# Minibinder replacements against a *Gemella* DUF739 family protein

The target is a DUF739 family protein from *Gemella*.

Target sequence: MKKIEFDYSKLKGRIKEKNLTLYEFSNLANIGRTALYAKLERNGEFTESEMFRICEVLDIPLKDVSSYFFTKVVR

Starting binder: MEEDEEEIERILRNLVNGLLFLIRMYKKNGGKEKEVFKEQLKEVKEVAEELSSDAKGSKKARKILSLFNDIFKEIFEEAEKQ

Predicted structure:
Amino acid sequence: MKKIEFDYSKLKGRIKEKNLTLYEFSNLANIGRTALYAKLERNGEFTESEMFRICEVLDIPLKDVSSYFFTKVVR
Amino acid sequence: MEEDEEEIERILRNLVNGLLFLIRMYKKNGGKEKEVFKEQLKEVKEVAEELSSDAKGSKKARKILSLFNDIFKEIFEEAEKQ
Repeated sequence: MKKIEFDYSKLKGRIKEKNLTLYEFSNLANIGRTALYAKLERNGEFTESEMFRICEVLDIPLKDVSSYFFTKVVR
Repeated sequence: MEEDEEEIERILRNLVNGLLFLIRMYKKNGGKEKEVFKEQLKEVKEVAEELSSDAKGSKKARKILSLFNDIFKEIFEEAEKQ
């Protein structure tokens, strides 16, 4: 079976660009710290509501959505 | 193994979720940026296509992929009419 893992490096970089710690970001995005860590570092996934809120917090436009959330890890 | 089937199912459900999210973003913009919306839909579809052969071995995964394709077709065709 081929595994698809999503690469969230761009999302992590955007959080840093906004001068936010993961803790601060978790509060703004209303995602628990443990859940956020698991999604970003252990190949978790975001719900529709979470992605929408993240895009609001980080000012991510429609044209960039797939690059932040649906980019596969290159093997 | 059964964990591999569950992983395929999980990823496909996430891709359906991605379509719903893109619709929400598109509507938030008042239905503007039609070509951008269609491009983003295609990006998500490409990921689903890479899983199509893996999904053939699972009845549940095939159902989710079928749902994905139905939703994609409807929203892509509707966007083309705008």

All structures and outcomes here are computed predictions, not measurements.

## Helix 2 and the target's termini

The first design puts isoleucine in place of binder Val47, which touches target Ile4, Phe6 and Lys72, and phenylalanine in place of Glu50, which forms a salt bridge with Lys72. It ranks higher and becomes the current lead. Ile47 meets target Phe70 and Lys72, while Phe50 lies across Lys2, Ile4, Lys72 and Val74. Added nonpolar contact probably outweighs the lost salt bridge.

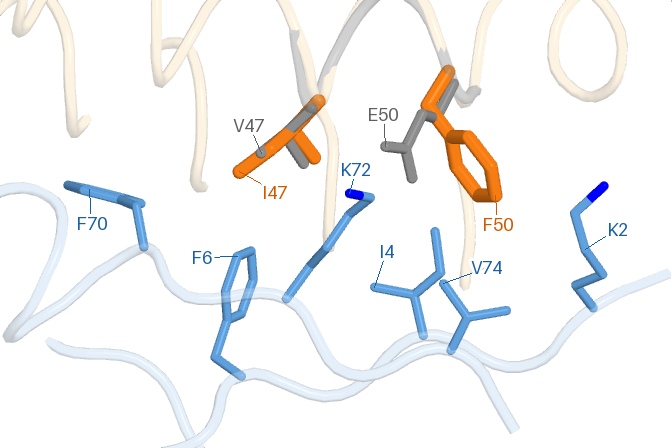
Binder Ile47 and Phe50 near target Ile4, Phe70, Lys72 and Val74, with old side chains gray, new ones orange and target residues blue. Here and below, any dashes link polar atoms that lie close in one sampled model; the text follows the consensus of the predictions, so the two can differ.

Next come methionine in place of binder Val36, which touches target Leu62 and Lys63, and tyrosine in place of Phe50. Predicted affinity falls. Met36 loses Leu62 and Tyr50 loses Lys2 and Lys72, so either may fit less closely.

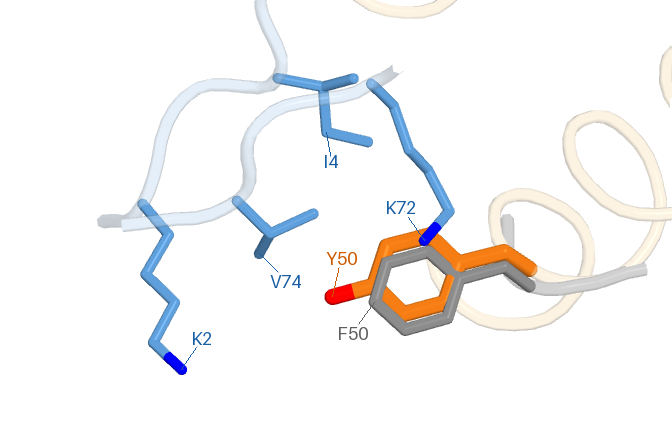
Tyrosine in place of binder Phe50, with target Lys2, Ile4, Lys72 and Val74.

Phenylalanine in place of binder Glu33 accompanies glutamate in place of Asp54; the old residues only graze target Leu62 and Met1, respectively. The design ranks lower. Phe33 stays peripheral and Glu54 reaches Met1, which does not explain the decline.

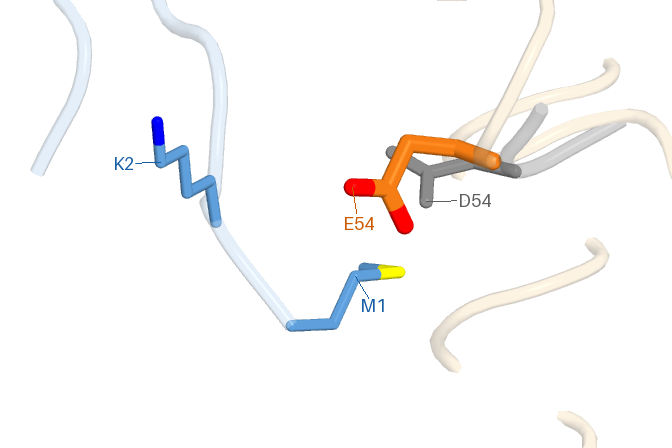
Glutamate in place of binder Asp54, with target Met1 and Lys2.

## The central contacts of helices 1 and 2

Lysine in place of binder Asn14, which touches target Glu45, is paired with tyrosine in place of Glu43, which touches Ser66. The pair is predicted to be neutral and is not kept. Lys14 meets target Phe6 and Phe70 and hydrogen-bonds to Tyr8 and the Phe69 backbone, while Tyr43 bonds to the Phe70 backbone. The cost of shedding water from these polar groups may offset the gains.

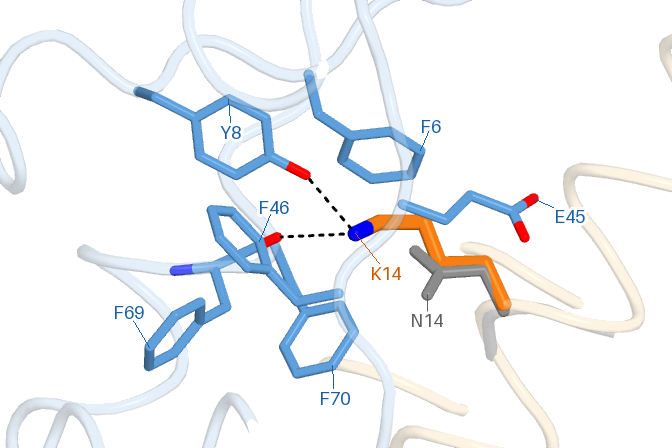
Lysine in place of binder Asn14, with target Phe6, Tyr8, Glu45, Phe69 and Phe70.

Another design has threonine in place of binder Asn17, which lightly touches target Phe46, Thr47, Glu48 and Met51, and valine in place of Phe37, which grazes Leu62. Predicted affinity falls sharply. Thr17 rests against target Thr47 and Glu48, and Val37 against Leu62. The contacts explain little, although β-branched residues like these can destabilize helices.

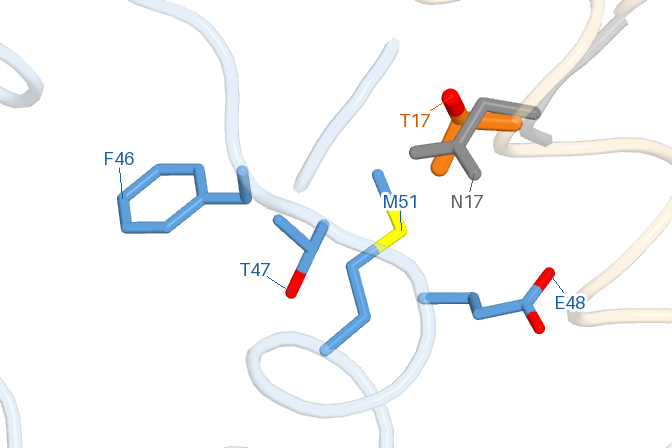
Threonine in place of binder Asn17, with target Phe46, Thr47, Glu48 and Met51.

Arginine in place of binder Val44, which touches target Phe70, comes with phenylalanine in place of Asp54, near Met1. This design ranks far lower. Arg44 keeps Phe70 but approaches target Lys72, suggesting charge repulsion, and Phe54 finds no stable partner.

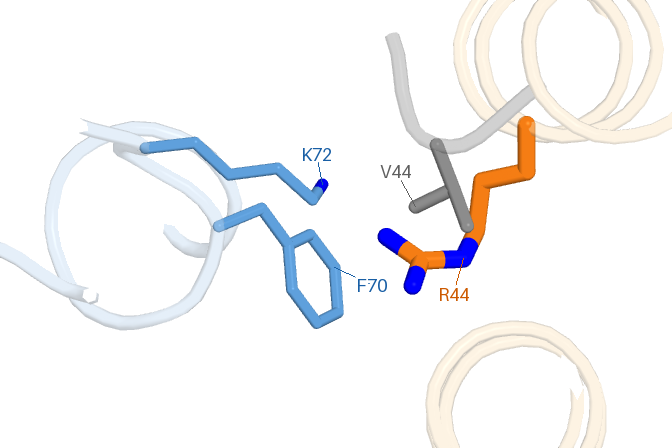
Arginine in place of binder Val44, with target Phe70 and Lys72.

Binder Phe21 lies against target Glu48, Met51, Phe52, Cys55 and Val65, while binder Gln40 touches Leu62 and Lys63 and hydrogen-bonds to Ser66 and the nearby backbone. With tyrosine in place of Phe21 and tryptophan in place of Gln40, binding is much less likely, by the model. No reliable binding arrangement emerges. Burying a hydroxyl in a largely nonpolar patch, losing glutamine's hydrogen bonds, or both could be responsible.

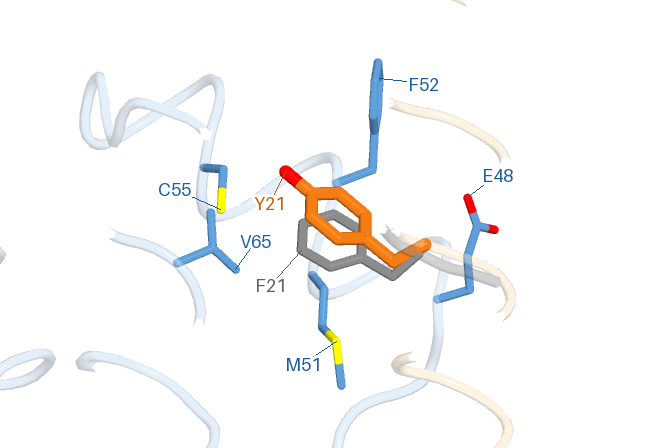
Tyrosine in place of binder Phe21, with target Glu48, Met51, Phe52, Cys55 and Val65.

The next design places leucine in place of both binder Phe21, in that same patch, and Val44, beside target Phe70. Predicted affinity rises, making this the current lead. Leu21 retains target Met51, Phe52 and Val65, Leu44 retains Phe70, and binder Arg13 gains a salt bridge with target Glu45. A smaller residue at 21 may let helix 1 settle, or Leu44 may cover Phe70 better.

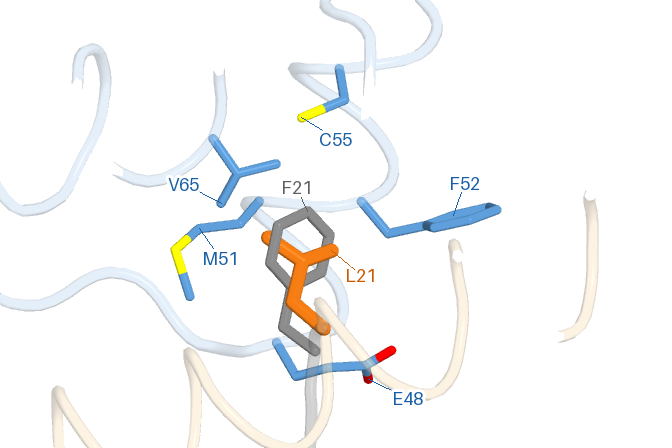
Leucine in place of binder Phe21, with target Glu48, Met51, Phe52, Cys55 and Val65.

Lysine in place of binder Leu21 is then combined with glutamine in place of Asp54, which now touches target Met1. The pair is predicted to be strongly deleterious, and the complex cannot be modelled confidently. Burying a charge among target Met51, Phe52 and Val65 is the likelier cause.

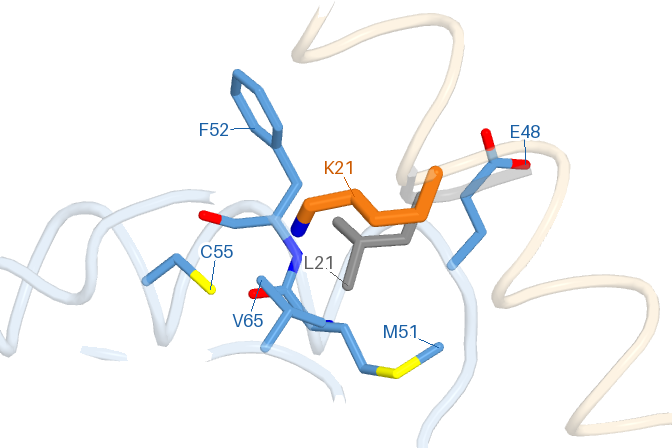
Lysine in place of binder Leu21, with target Met51, Phe52 and Val65.

## Around target Leu62, Ser66 and Phe70

Tryptophan in place of binder Tyr26, which brushes target Leu62, accompanies valine in place of Ile47, which touches Phe70 and Lys72. The design ranks lower. Trp26 reaches Leu62, but Val47 trades its partners for target Phe6, suggesting that isoleucine's extra reach is useful.

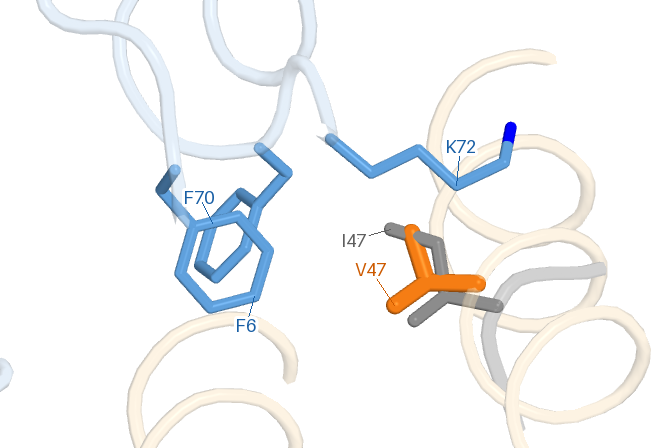
Valine in place of binder Ile47, with target Phe6, Phe70 and Lys72.

Binder Leu22 touches target Val65, and binder Leu51 touches Ile4. With arginine in place of Leu22 and glutamine in place of Leu51, predicted affinity falls steeply. Arg22 meets target Leu62 and Phe70 and hydrogen-bonds to Ser66, while Gln51 stays on Ile4. Both put polar groups against nonpolar surface, probably at a cost that the new bond cannot repay.

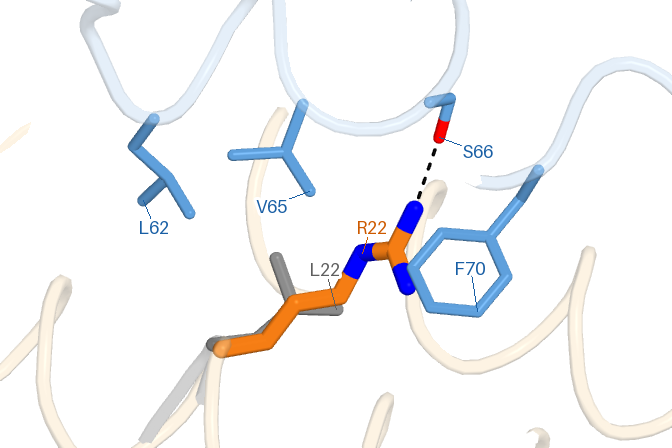
Arginine in place of binder Leu22, with target Leu62, Val65, Ser66 and Phe70.

Tryptophan in place of binder Gln40, the hydrogen-bond partner of target Lys63 and Ser66, now comes with leucine in place of Phe50, which covers Ile4, Lys72 and Val74. The design ranks far lower. Trp40 touches target Leu62, Val65 and Ser66 without hydrogen bonding, and Leu50 keeps only Ile4. Both losses plausibly contribute.

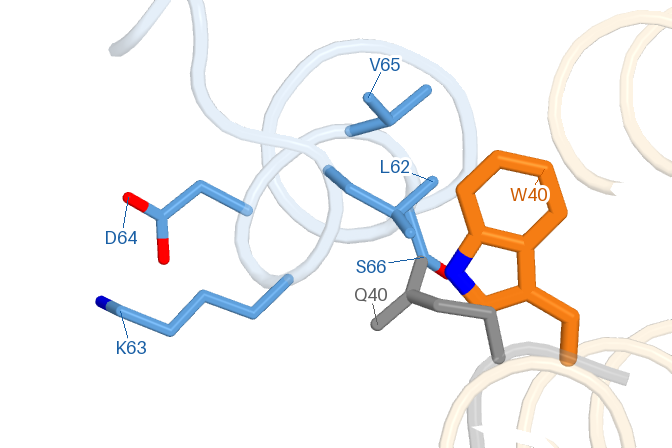
Tryptophan in place of binder Gln40, with target Leu62 through Ser66.

## The rim and core of the interface

Asparagine in place of binder Asp4, which touches target Met1, is paired with leucine in place of Arg13, the salt-bridge partner of Glu45. Predicted affinity holds steady, and the current lead stays. Asn4 only grazes Met1 and Leu13 has no lasting contact, but binder Arg10 takes over the salt bridge, which may compensate.

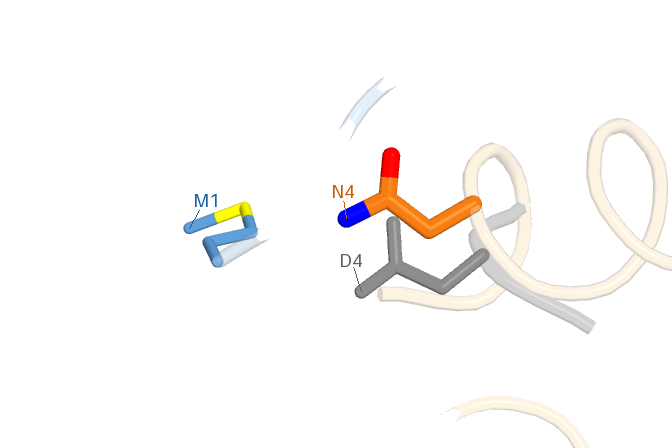
Asparagine in place of binder Asp4, with target Met1.

Glutamate in place of binder Phe37, at the edge of target Leu62, accompanies phenylalanine in place of Leu44, on Phe70. By the model, this design is far less likely to bind. Glu37 scarcely reaches target Lys63, and Phe44 touches Ser66 and Phe70. The new ring may crowd the interface, or Phe37 may be needed to support the binder's fold.

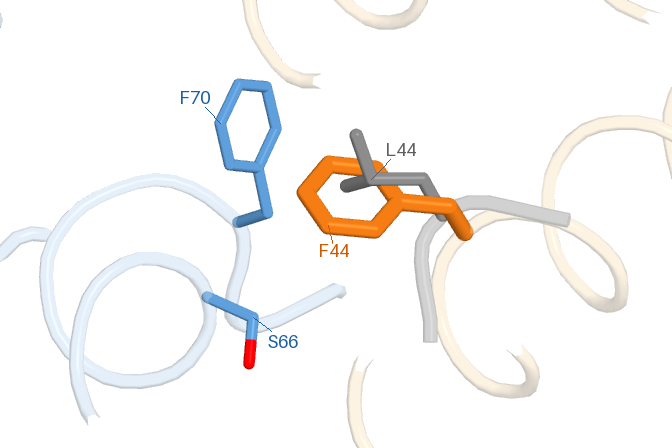
Phenylalanine in place of binder Leu44, with target Ser66 and Phe70.

Alanine in place of binder Leu21, which touches target Met51, Phe52 and Val65, comes with serine in place of Asp54, beside Met1. The design ranks higher and becomes the current lead. Ala21 touches only Met51, and Ser54 makes no steady contact. Helix 1 loses target Met1 and Ile4, but its Arg10 meets Gly44 and its Asn14 hydrogen-bonds to Tyr8. Less bulk at 21 may permit a better seating, although the replacements are not tested separately.

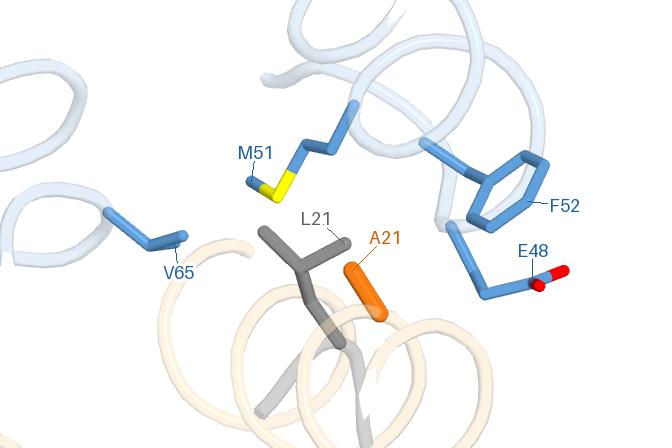
Alanine in place of binder Leu21, with target Glu48, Met51, Phe52 and Val65.

Threonine in place of binder Ile11, which touches target Phe6, is combined with isoleucine in place of Lys32, a loop residue with no regular target contact. Predicted affinity falls sharply, and no dependable complex is found. Losing nonpolar cover for Phe6 is a plausible cause, though the loop may also be disturbed.

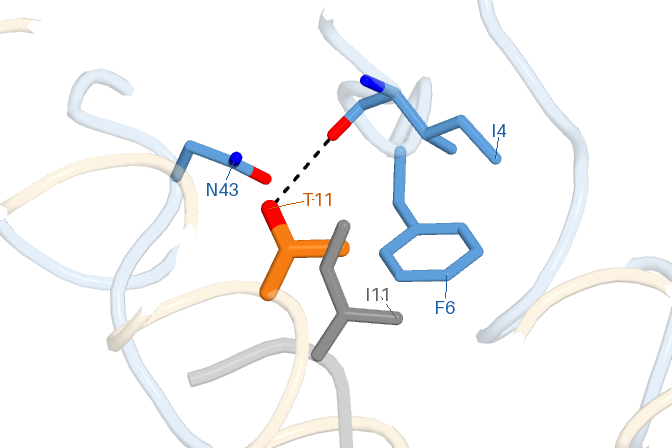
Threonine in place of binder Ile11, with target Ile4, Phe6 and Asn43.

Aspartate in place of binder Asn29 accompanies lysine in place of Glu80; neither old residue consistently touches the target. The pair is predicted to be deleterious. The new residues also lack steady contacts, so any effect is presumably indirect.

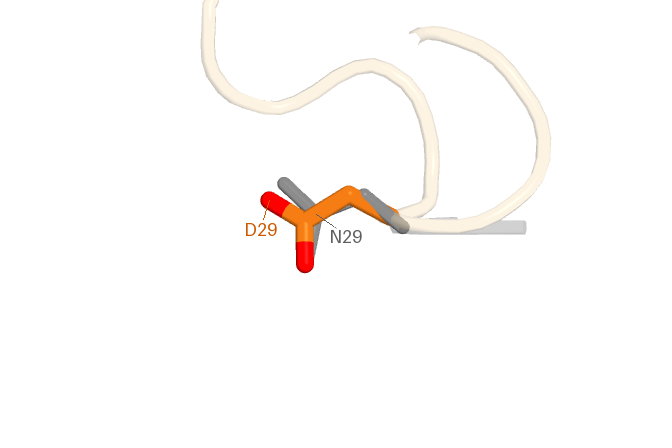
Aspartate in place of binder Asn29, with no target residue close enough to draw.

## What the target favors

The best design carries Ala21, Leu44, Ile47, Phe50 and Ser54. It ranks far higher than the starting binder, and its interface is predicted with confidence.

Final binder: MEEDEEEIERILRNLVNGLLALIRMYKKNGGKEKEVFKEQLKELKEIAEFLSSSAKGSKKARKILSLFNDIFKEIFEEAEKQ

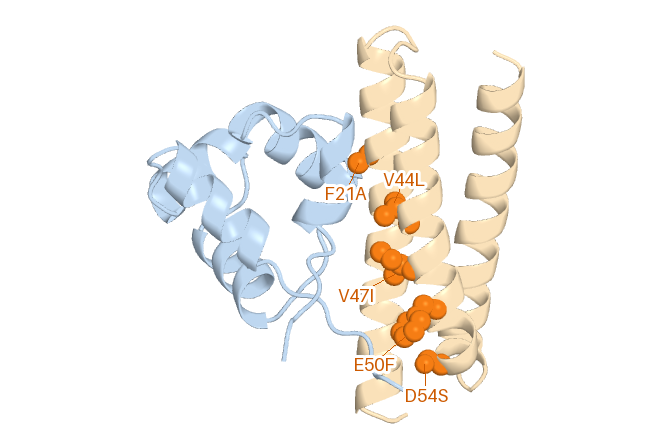
The final complex, with the target pale blue, the binder pale orange and side chains that differ from the start as orange spheres.

Because replacements come in pairs, individual preferences remain inferences. The predictions favor aliphatic binder residues against the target's nonpolar surface: Ile11 on Phe6, Leu15 and Leu44 on Phe70, Ile47 on both, Leu22 on Val65 and Leu51 on Ile4. Binder position 50 does best with phenylalanine, also on Ile4. Position 21 favors a small nonpolar residue facing target Met51, while binder Met25 covers Phe52, Cys55, Leu62 and Val65.

Polar residues complete the modelled interface. Binder Gln40 hydrogen-bonds to target Ser66 and the adjacent backbone, and binder Asn14 and Asn17 to the Phe46 backbone. Binder Arg13, Arg24 and Lys28 pair with target Glu45, Glu48 and Glu56, respectively.

The predictions argue against polar or charged replacements at binder positions 11, 21, 22, 44 and 51, against tryptophan at 40 or phenylalanine at 44, and against replacing Phe37. They favor a close fit with nonpolar surfaces covered, rather than simply more contacts.